Biochemist: A phenylalanine sits on a strand of our target, V-type ATP synthase subunit F, beside a largely hydrophobic stretch of helix. How does the nanobody meet this site?

The target sequence: MYKVGVVGDKDSIMGFLALGIDIFPAYDSDEIKKSIHKLVEDEYAIIYITEQASLLAKESIAKYKDYQLPAIIVIPGIGGSMGLGMNEVRESSKRAIGADILFKE

The starting nanobody: DVQLVESGGGLVQPGGSLRLSCAASGFTSSIQVQGWFRQAPGKEREFIGAIDVDGGSTYYAVSEKGRFTISRDNSKNTLYLQMNSLRPEDTAVYYCAASVNGVLARRSPYYNYWGQGTLVTVSS

Predicted starting complex, target first:
Amino acid sequence: MYKVGVVGDKDSIMGFLALGIDIFPAYDSDEIKKSIHKLVEDEYAIIYITEQASLLAKESIAKYKDYQLPAIIVIPGIGGSMGLGMNEVRESSKRAIGADILFKE
Amino acid sequence: DVQLVESGGGLVQPGGSLRLSCAASGFTSSIQVQGWFRQAPGKEREFIGAIDVDGGSTYYAVSEKGRFTISRDNSKNTLYLQMNSLRPEDTAVYYCAASVNGVLARRSPYYNYWGQGTLVTVSS
């Protein structure tokens, strides 16, 4: 039987245990990266990760993109995904001239 | 180091009730999750349920709904398992376990400390 785990803030992930999904609380970048690598080492087939946690471990997630396993799947946390659109706008502005004189969005 | 000692096992008739205790000692402030497992003869260790020490939230395997209750007395560092409506198939060695890193997995290798177990026999 394949193994399934979820990584992220406790409040967002604790309910997944009822679905047979193991709970791995992690908050800072180091904790999140260690959890991802540990679950890969233990041959988990699916790793769910909250959106907030995934932003702190982009390199670790990218490392396993080409692997057959695990499937790393981003899910919304209790806080939602409010920041991603604004970040894209800010990144585009910074790339164009290297200065963000007026940011109105 | 943490030590866990289960107690309260014994012989009980079908339909009866039993309360198990798990006393924790040593560096108990490190405990973040406690859980109950059981192992029937010839079977793998089976998850029953767990409690998050900080918030007191409990989680149960689907098979235990309505019959088993997990609680904890934080002042005594004692975990309880109340078992009601007991059946012969509940016969097993019951173990308590603790996690110090907040991991709550239904799989035994992710728990850091274990008790020696207490035998529950349900038979007439």
């Amino acid at each position: 039987m394949y193994k399934v785990g979820v990584v992220g803030d406790k409040d967002s992930i604790m309910g997944f245990l009822a679905l047979g999904i193991d709970i791995f609380p992690a908050y800072d970048s180091d904790e999140i990266k260690k959890s991802i690598h540990k679950l890969v080492e233990d041959e988990y087939a699916i790793i769910y990760i909250t959106e907030q946690a995934s932003l702190l471990a982009k390199e670790s997630i990218a490392k396993y993109k080409d692997y057959q396993l695990p499937a790393i799947i981003v899910i919304p946390g209790i806080g939602g995904s409010m920041g991603l659109g604004m970040n894209e706008v800010r990144e585009s502005s910074k790339r164009a001239i290297g200065a963000d004189i007026l940011f109105k969005e | 180091d943490v030590q866990l000692v289960e107690s309260g096992g014994g012989l009980v008739q079908p339909g009866g009730s039993l309360r198990l205790s798990c006393a924790a000692s040593g560096f108990t402030s490190s405990i973040q999750v406690q859980g109950w497992f059981r192992q029937a003869p010839g079977k793998e260790r089976e998850f029953i349920g767990a409690i998050d020490v900080d918030g007191g939230s409990t989680y149960y395997a689907v098979s235990e709904k309505g019959r088993f209750t997990i609680s904890r007395d934080n002042s005594k560092n004692t975990l309880y398992l109340q078992m009601n409506s007991l059946r012969p198939e509940d016969t097993a060695v019951y173990y308590c376990a603790a996690s110090v890193n907040g991991v709550l997995a239904r799989r035994s290798p992710y728990y850091n400390y274990w008790g020696q177990g207490t035998l529950v026999t349900v038979s007439s």

Structural biologist: Its CDR3 runs along target Asp22, Ile23 and Phe24, while CDR2 meets target Lys10, Met14 and Leu17. Numbering is sequential along each chain, not by an antibody scheme. The structures, and every mutation's effect on binding, are computed rather than measured.

Biochemist: Binder Tyr110 lies against target Phe24 and Tyr44, hydrogen bonding to Asp42 and Tyr44. What does Tyr110→Glu do?

Structural biologist: Predicted affinity is lower, and the variant has no reliable placement. It probably misses the ring's packing, and its new charge may repel target Asp42.

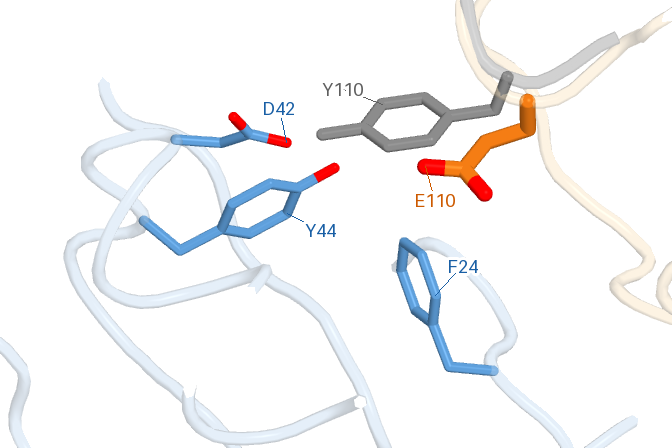
Tyr110→Glu laid onto the parent pose, with the old side chain gray, the new one orange, and target Phe24, Asp42 and Tyr44 blue. These views use one predicted model apiece and draw its polar contacts as dashes; a bond that most other predictions lack is treated as absent in the text.

Biochemist: And Ala105→Ser, where the CDR3 alanine touches target Asp22?

Structural biologist: Predicted binding is about unchanged, so the parent sequence stays. Serine adds a hydrogen bond to Asp22, perhaps only repaying the cost of displacing water.

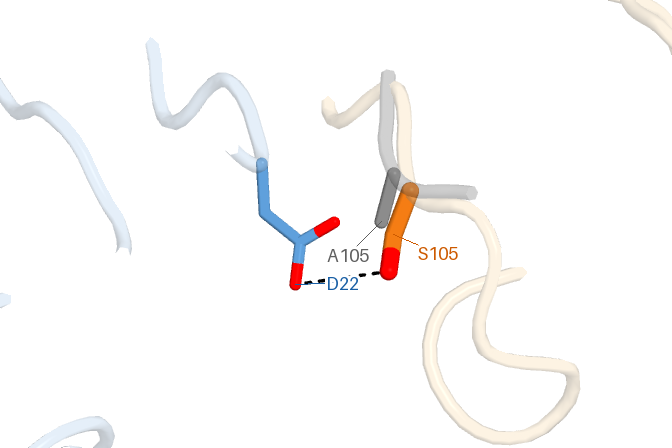
Ala105→Ser beside target Asp22.

Biochemist: Binder Arg106 touches target Leu17 and Gly20, and its backbone hydrogen bonds to Asp22. Binder Arg107 touches target Lys3 and forms a salt bridge with Asp22. What about Arg106→Ser and Arg107→Gly with Tyr110→Glu?

Structural biologist: The calculation disfavors them, leaving the new contacts uncertain. Stripping CDR3 of packing and charge pairing could explain it, though Arg107's share is unknown.

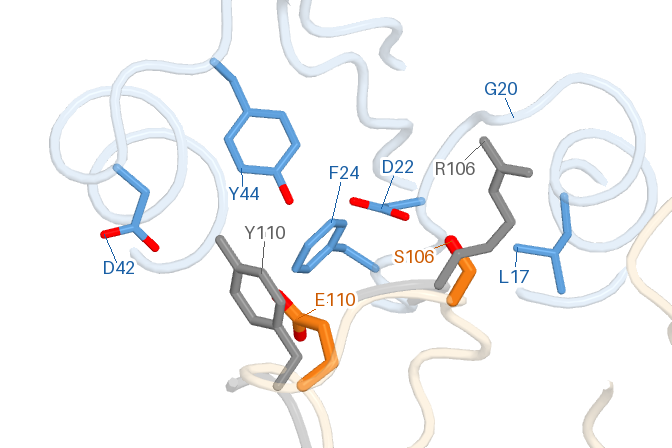
Tyr110→Glu and Arg106→Ser on the parent pose, with target Leu17, Gly20, Asp22, Phe24, Asp42 and Tyr44.

Biochemist: What about Arg106→Ser alone, over target Leu17 and Gly20?

Structural biologist: It is predicted to bind more weakly, with no settled arrangement. Serine is probably too small to cover that patch.

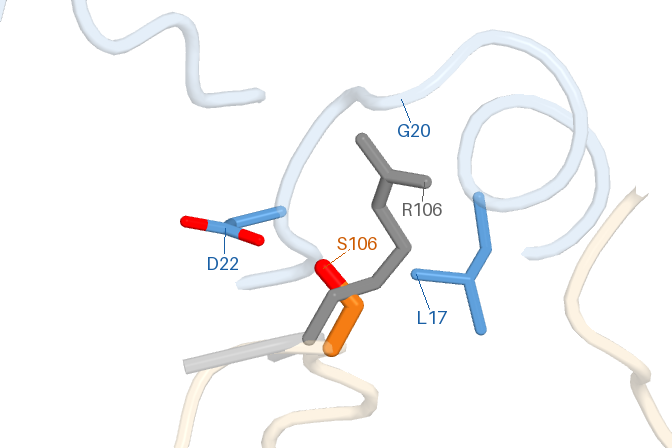
Arg106→Ser on the parent pose, with target Leu17, Gly20 and Asp22.

Biochemist: Val33 in CDR1 makes no consistent target contact. Does Val33→Leu matter?

Structural biologist: Predicted affinity drops, and the binding geometry becomes uncertain. The contacts don't explain why.

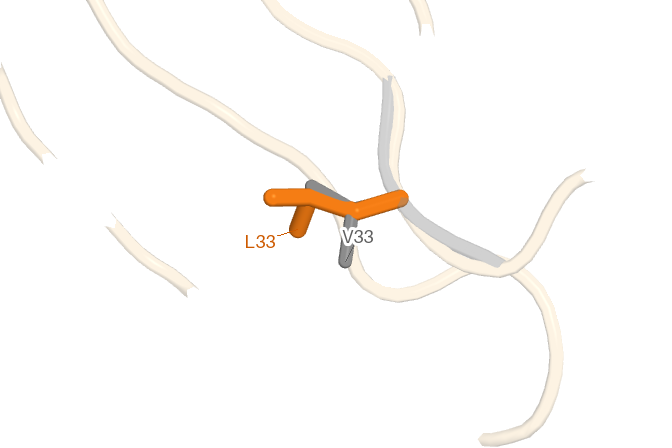
Val33→Leu on the parent pose, with no target residue nearby.

Biochemist: Suppose Gln32→Ala, at another CDR1 position without lasting contact, joins Arg106→Ser and Tyr110→Glu, which face target Leu17 and Phe24 respectively.

Structural biologist: That variant is disfavored by the calculation and cannot be placed reliably. Both CDR3 mutations are unfavorable alone, so this says little about binder Gln32.

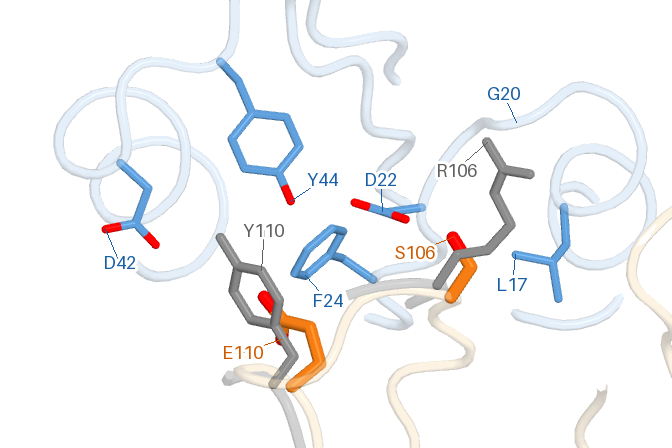
Arg106→Ser and Tyr110→Glu on the parent pose, with target Leu17, Gly20, Asp22, Phe24, Asp42 and Tyr44.

Biochemist: And Val53→Thr in CDR2, where the valine has no regular partner on the target?

Structural biologist: Weaker binding is predicted, without a dependable structure. Threonine is similar in shape and more polar, but no contact accounts for the loss.

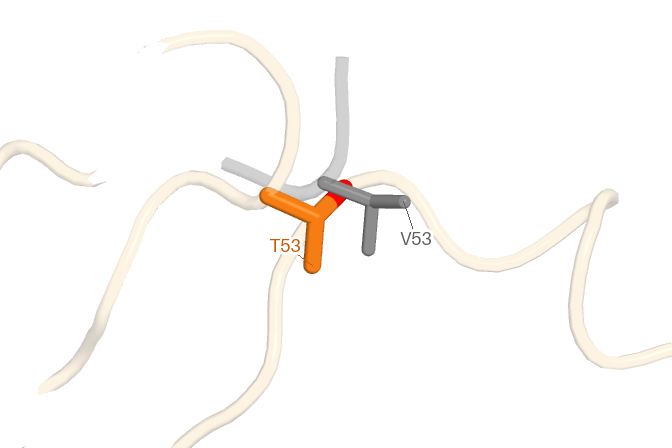
Val53→Thr, with no target residue close enough to draw.

Biochemist: Binder Asp52 forms a salt bridge with target Lys10, and binder Gly102 grazes target Pro25. What about Asp52→Ser and Gly102→Arg, plus Ala105→Ser beside target Asp22?

Structural biologist: Together they lower predicted affinity, and the interface is unresolved. Losing the salt bridge or crowding the glycine's position might be responsible, but neither is isolated.

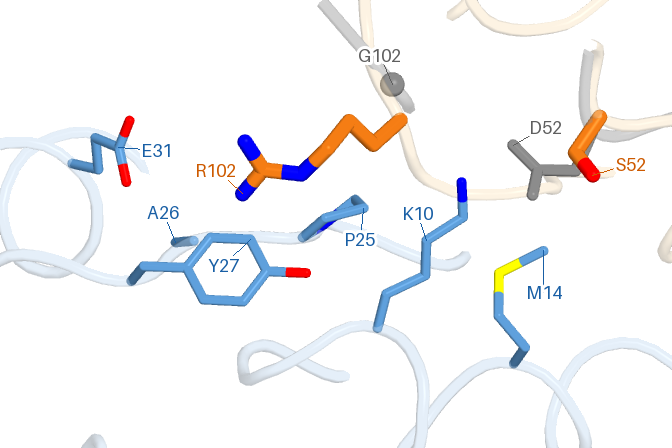
Gly102→Arg and Asp52→Ser on the parent pose, with target Lys10, Met14, Pro25, Ala26, Tyr27 and Glu31.

Biochemist: Binder Leu104 nestles against target Leu17 and Ile23, sharing a backbone hydrogen bond with Ile23. What if Leu104→Val accompanies Asp52→Arg and Gly102→Leu?

Structural biologist: This variant is expected to bind more weakly, and no clear pose emerges. Arginine could repel target Lys10, valine has less reach, and leucine may crowd the loop. Any of these could contribute.

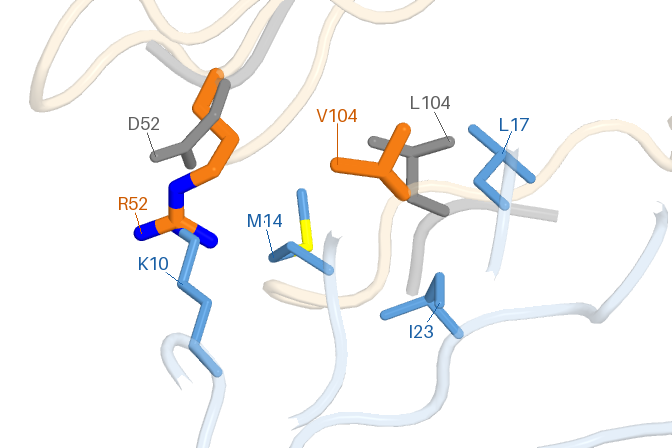
Leu104→Val and Asp52→Arg on the parent pose, with target Lys10, Met14, Leu17 and Ile23.

Biochemist: How does Asp52→Glu fare at the salt bridge to target Lys10?

Structural biologist: Predicted affinity is lower, with uncertain contacts. The charge is preserved, so the extra methylene presumably spoils the fit.

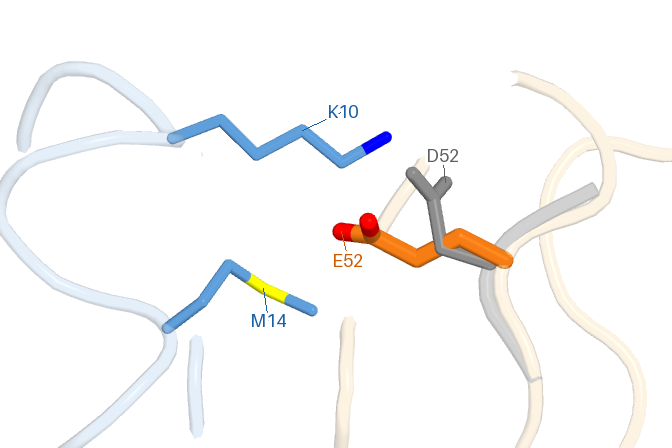
Asp52→Glu on the parent pose, with target Lys10 and Met14.

Biochemist: And Gly102→Tyr, where CDR3 just brushes target Pro25?

Structural biologist: The calculation disfavors it and gives no trustworthy placement. There may be no room for a ring, or the loop may need glycine's backbone freedom.

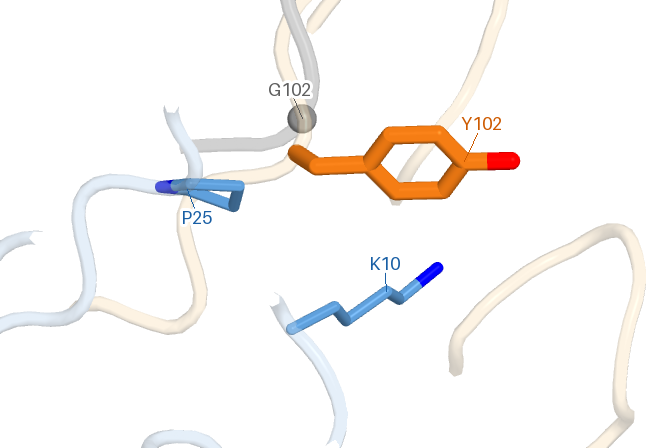
Gly102→Tyr on the parent pose, with target Lys10 and Pro25.

Biochemist: What about Leu104→Ile, against target Leu17 and Ile23?

Structural biologist: It is predicted to bind more weakly, its position unresolved. The two are isomers, so shape is the likely issue. Branching next to the backbone, which valine shares, may fit poorly here.

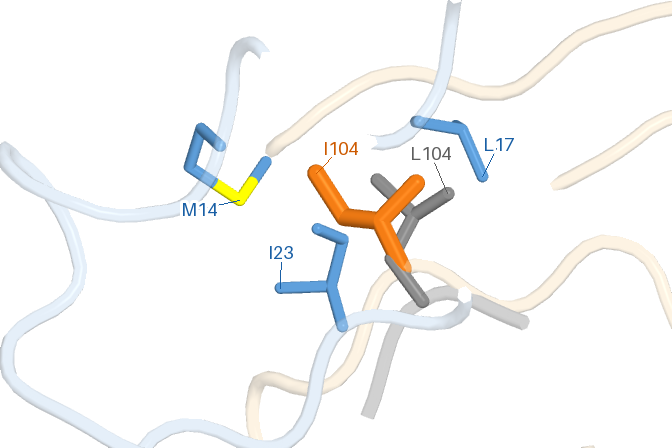
Leu104→Ile on the parent pose, with target Met14, Leu17 and Ile23.

Biochemist: And Arg106→Lys, over target Leu17 and Gly20?

Structural biologist: Predicted affinity falls, and no contacts can be assigned. Positive charge seems insufficient, and arginine's broad, flat end may supply packing that lysine and serine lack. The parent sequence is still the starting one.

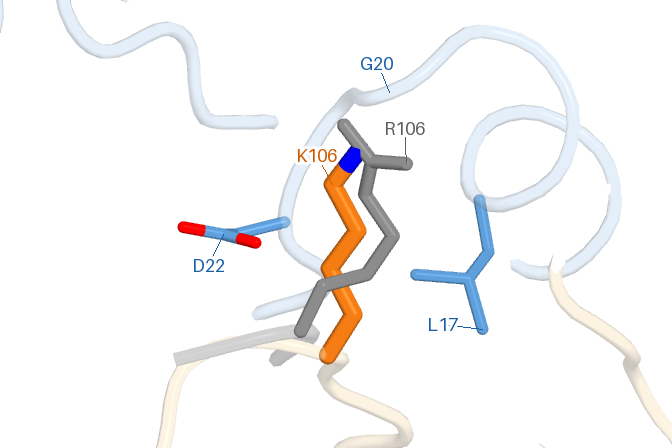
Arg106→Lys on the parent pose, with target Leu17, Gly20 and Asp22.

Biochemist: What happens with Val33→Leu off the interface, Leu104→Phe at target Leu17 and Ile23, and Ala105→Ser at target Asp22?

Structural biologist: That variant is predicted to bind far more tightly, and all three mutations enter the parent sequence. Binder Phe104 keeps the backbone bond to target Ile23 and lies against Lys10, Met14, Ile23 and Pro25, giving up Leu17. Binder Ser105 hydrogen bonds to target Asp22.

Elsewhere, binder Tyr59 gains contact with target Ala18, and binder Arg106 bonds to that alanine's backbone. The hydrogen bonds from Arg106 to target Asp22 and from binder Tyr110 to target Asp42 disappear.

The ring plausibly fills the space between helix and strand better, but it is never tried alone. The gain belongs to the combination, even though Val33→Leu is disfavored by itself and Ala105→Ser is neutral.

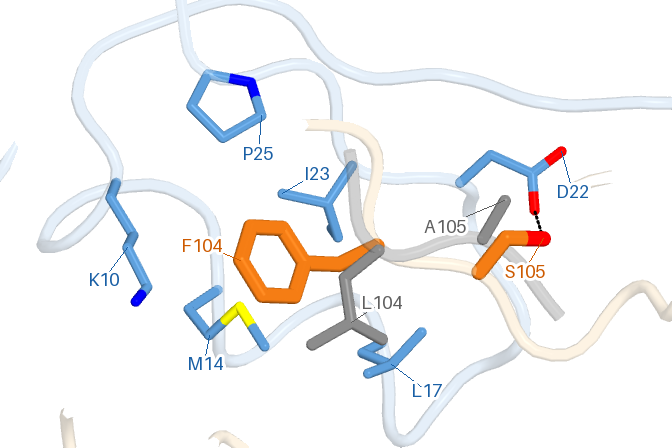
Leu104→Phe and Ala105→Ser with target Lys10, Met14, Leu17, Asp22, Ile23 and Pro25.

Biochemist: With that serine bonded to target Asp22, what does Ser105→Asn do?

Structural biologist: Predicted affinity is far lower than for the new parent sequence, with no convincing pose. Since alanine and serine both fit, asparagine is probably too bulky this close to the strand.

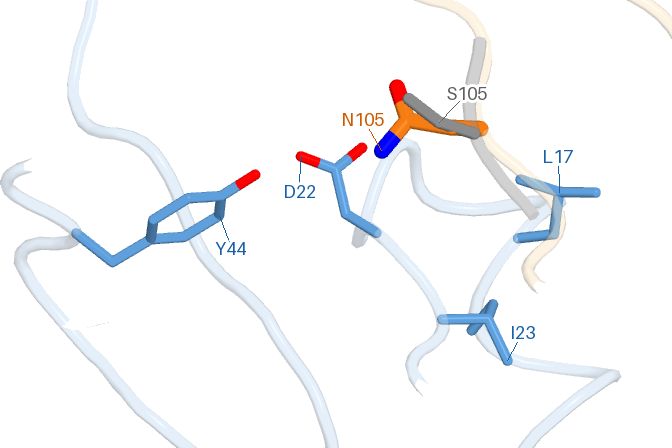
Ser105→Asn on the parent pose, with target Leu17, Asp22, Ile23 and Tyr44.

Biochemist: Binder Asp52 now pairs with target Lys10 and touches Met14. Binder Gly102 skims target Ile23 and Pro25, while binder Tyr110 meets target Phe24 and bonds to Tyr44. What about Asp52→Glu, Gly102→Phe and Tyr110→Lys?

Structural biologist: They are strongly disfavored by the calculation, which leaves the interface undefined. Glutamate was unfavorable alone, as was another ring at 102, and lysine removes aromatic packing at 110. All three may contribute.

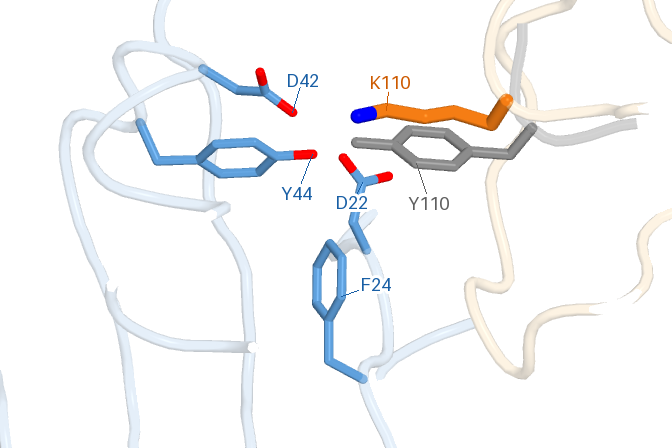
Tyr110→Lys with target Asp22, Phe24, Asp42 and Tyr44.

Biochemist: Binder Arg106 covers target Leu17 and Gly20 and bonds to the Ala18 backbone. What does Arg106→Trp do?

Structural biologist: It is predicted to bind more tightly, and the mutation is kept. Tryptophan hydrogen bonds to the backbone of target Leu17 and spreads across Leu17, Ala18, Leu19 and Gly20. This helix end apparently suits a broad, flat side chain with a hydrogen bond donor, and needs no positive charge.

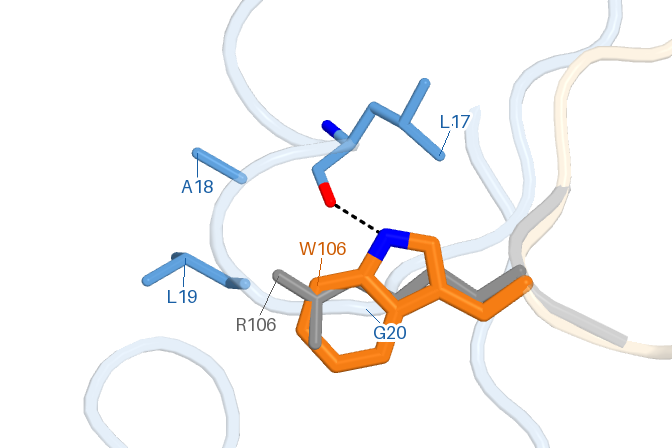
Arg106→Trp with target Leu17, Ala18, Leu19 and Gly20.

Biochemist: Which design comes out best overall?

Structural biologist: The one carrying Val33→Leu, Leu104→Phe, Ala105→Ser and Arg106→Trp. Its predicted affinity is far higher than the starting nanobody's, and its interface is modelled with confidence.

Its sequence: DVQLVESGGGLVQPGGSLRLSCAASGFTSSIQLQGWFRQAPGKEREFIGAIDVDGGSTYYAVSEKGRFTISRDNSKNTLYLQMNSLRPEDTAVYYCAASVNGVFSWRSPYYNYWGQGTLVTVSS

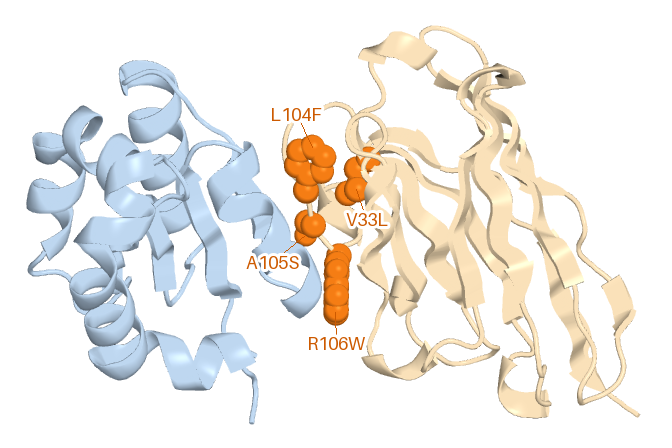
The final complex, with the target pale blue, the binder pale orange and the mutated side chains as orange spheres.

Biochemist: So what does this target want from a binder?

Structural biologist: The predictions favor an aromatic CDR3 whose backbone pairs with target Ile23. Binder Phe104 spans helix and strand, in a design that also carries Leu33, and binder Trp106 covers the helix end. Binder Val103 and Tyr110 rest against target Phe24, while binder Tyr59 lies along the helix. Salt bridges join binder Asp52 to target Lys10 and binder Arg107 to target Asp22.

On the binder, the predictions also favor staying small, with glycine at 102 and serine or alanine at 105, and keeping Val53. They disfavor branching next to the backbone at 104, serine or lysine at 106, a charge replacing the ring at 110, and even a slightly longer acid at 52. At this site, preserving charge or hydrophobicity appears insufficient unless the shape also fits.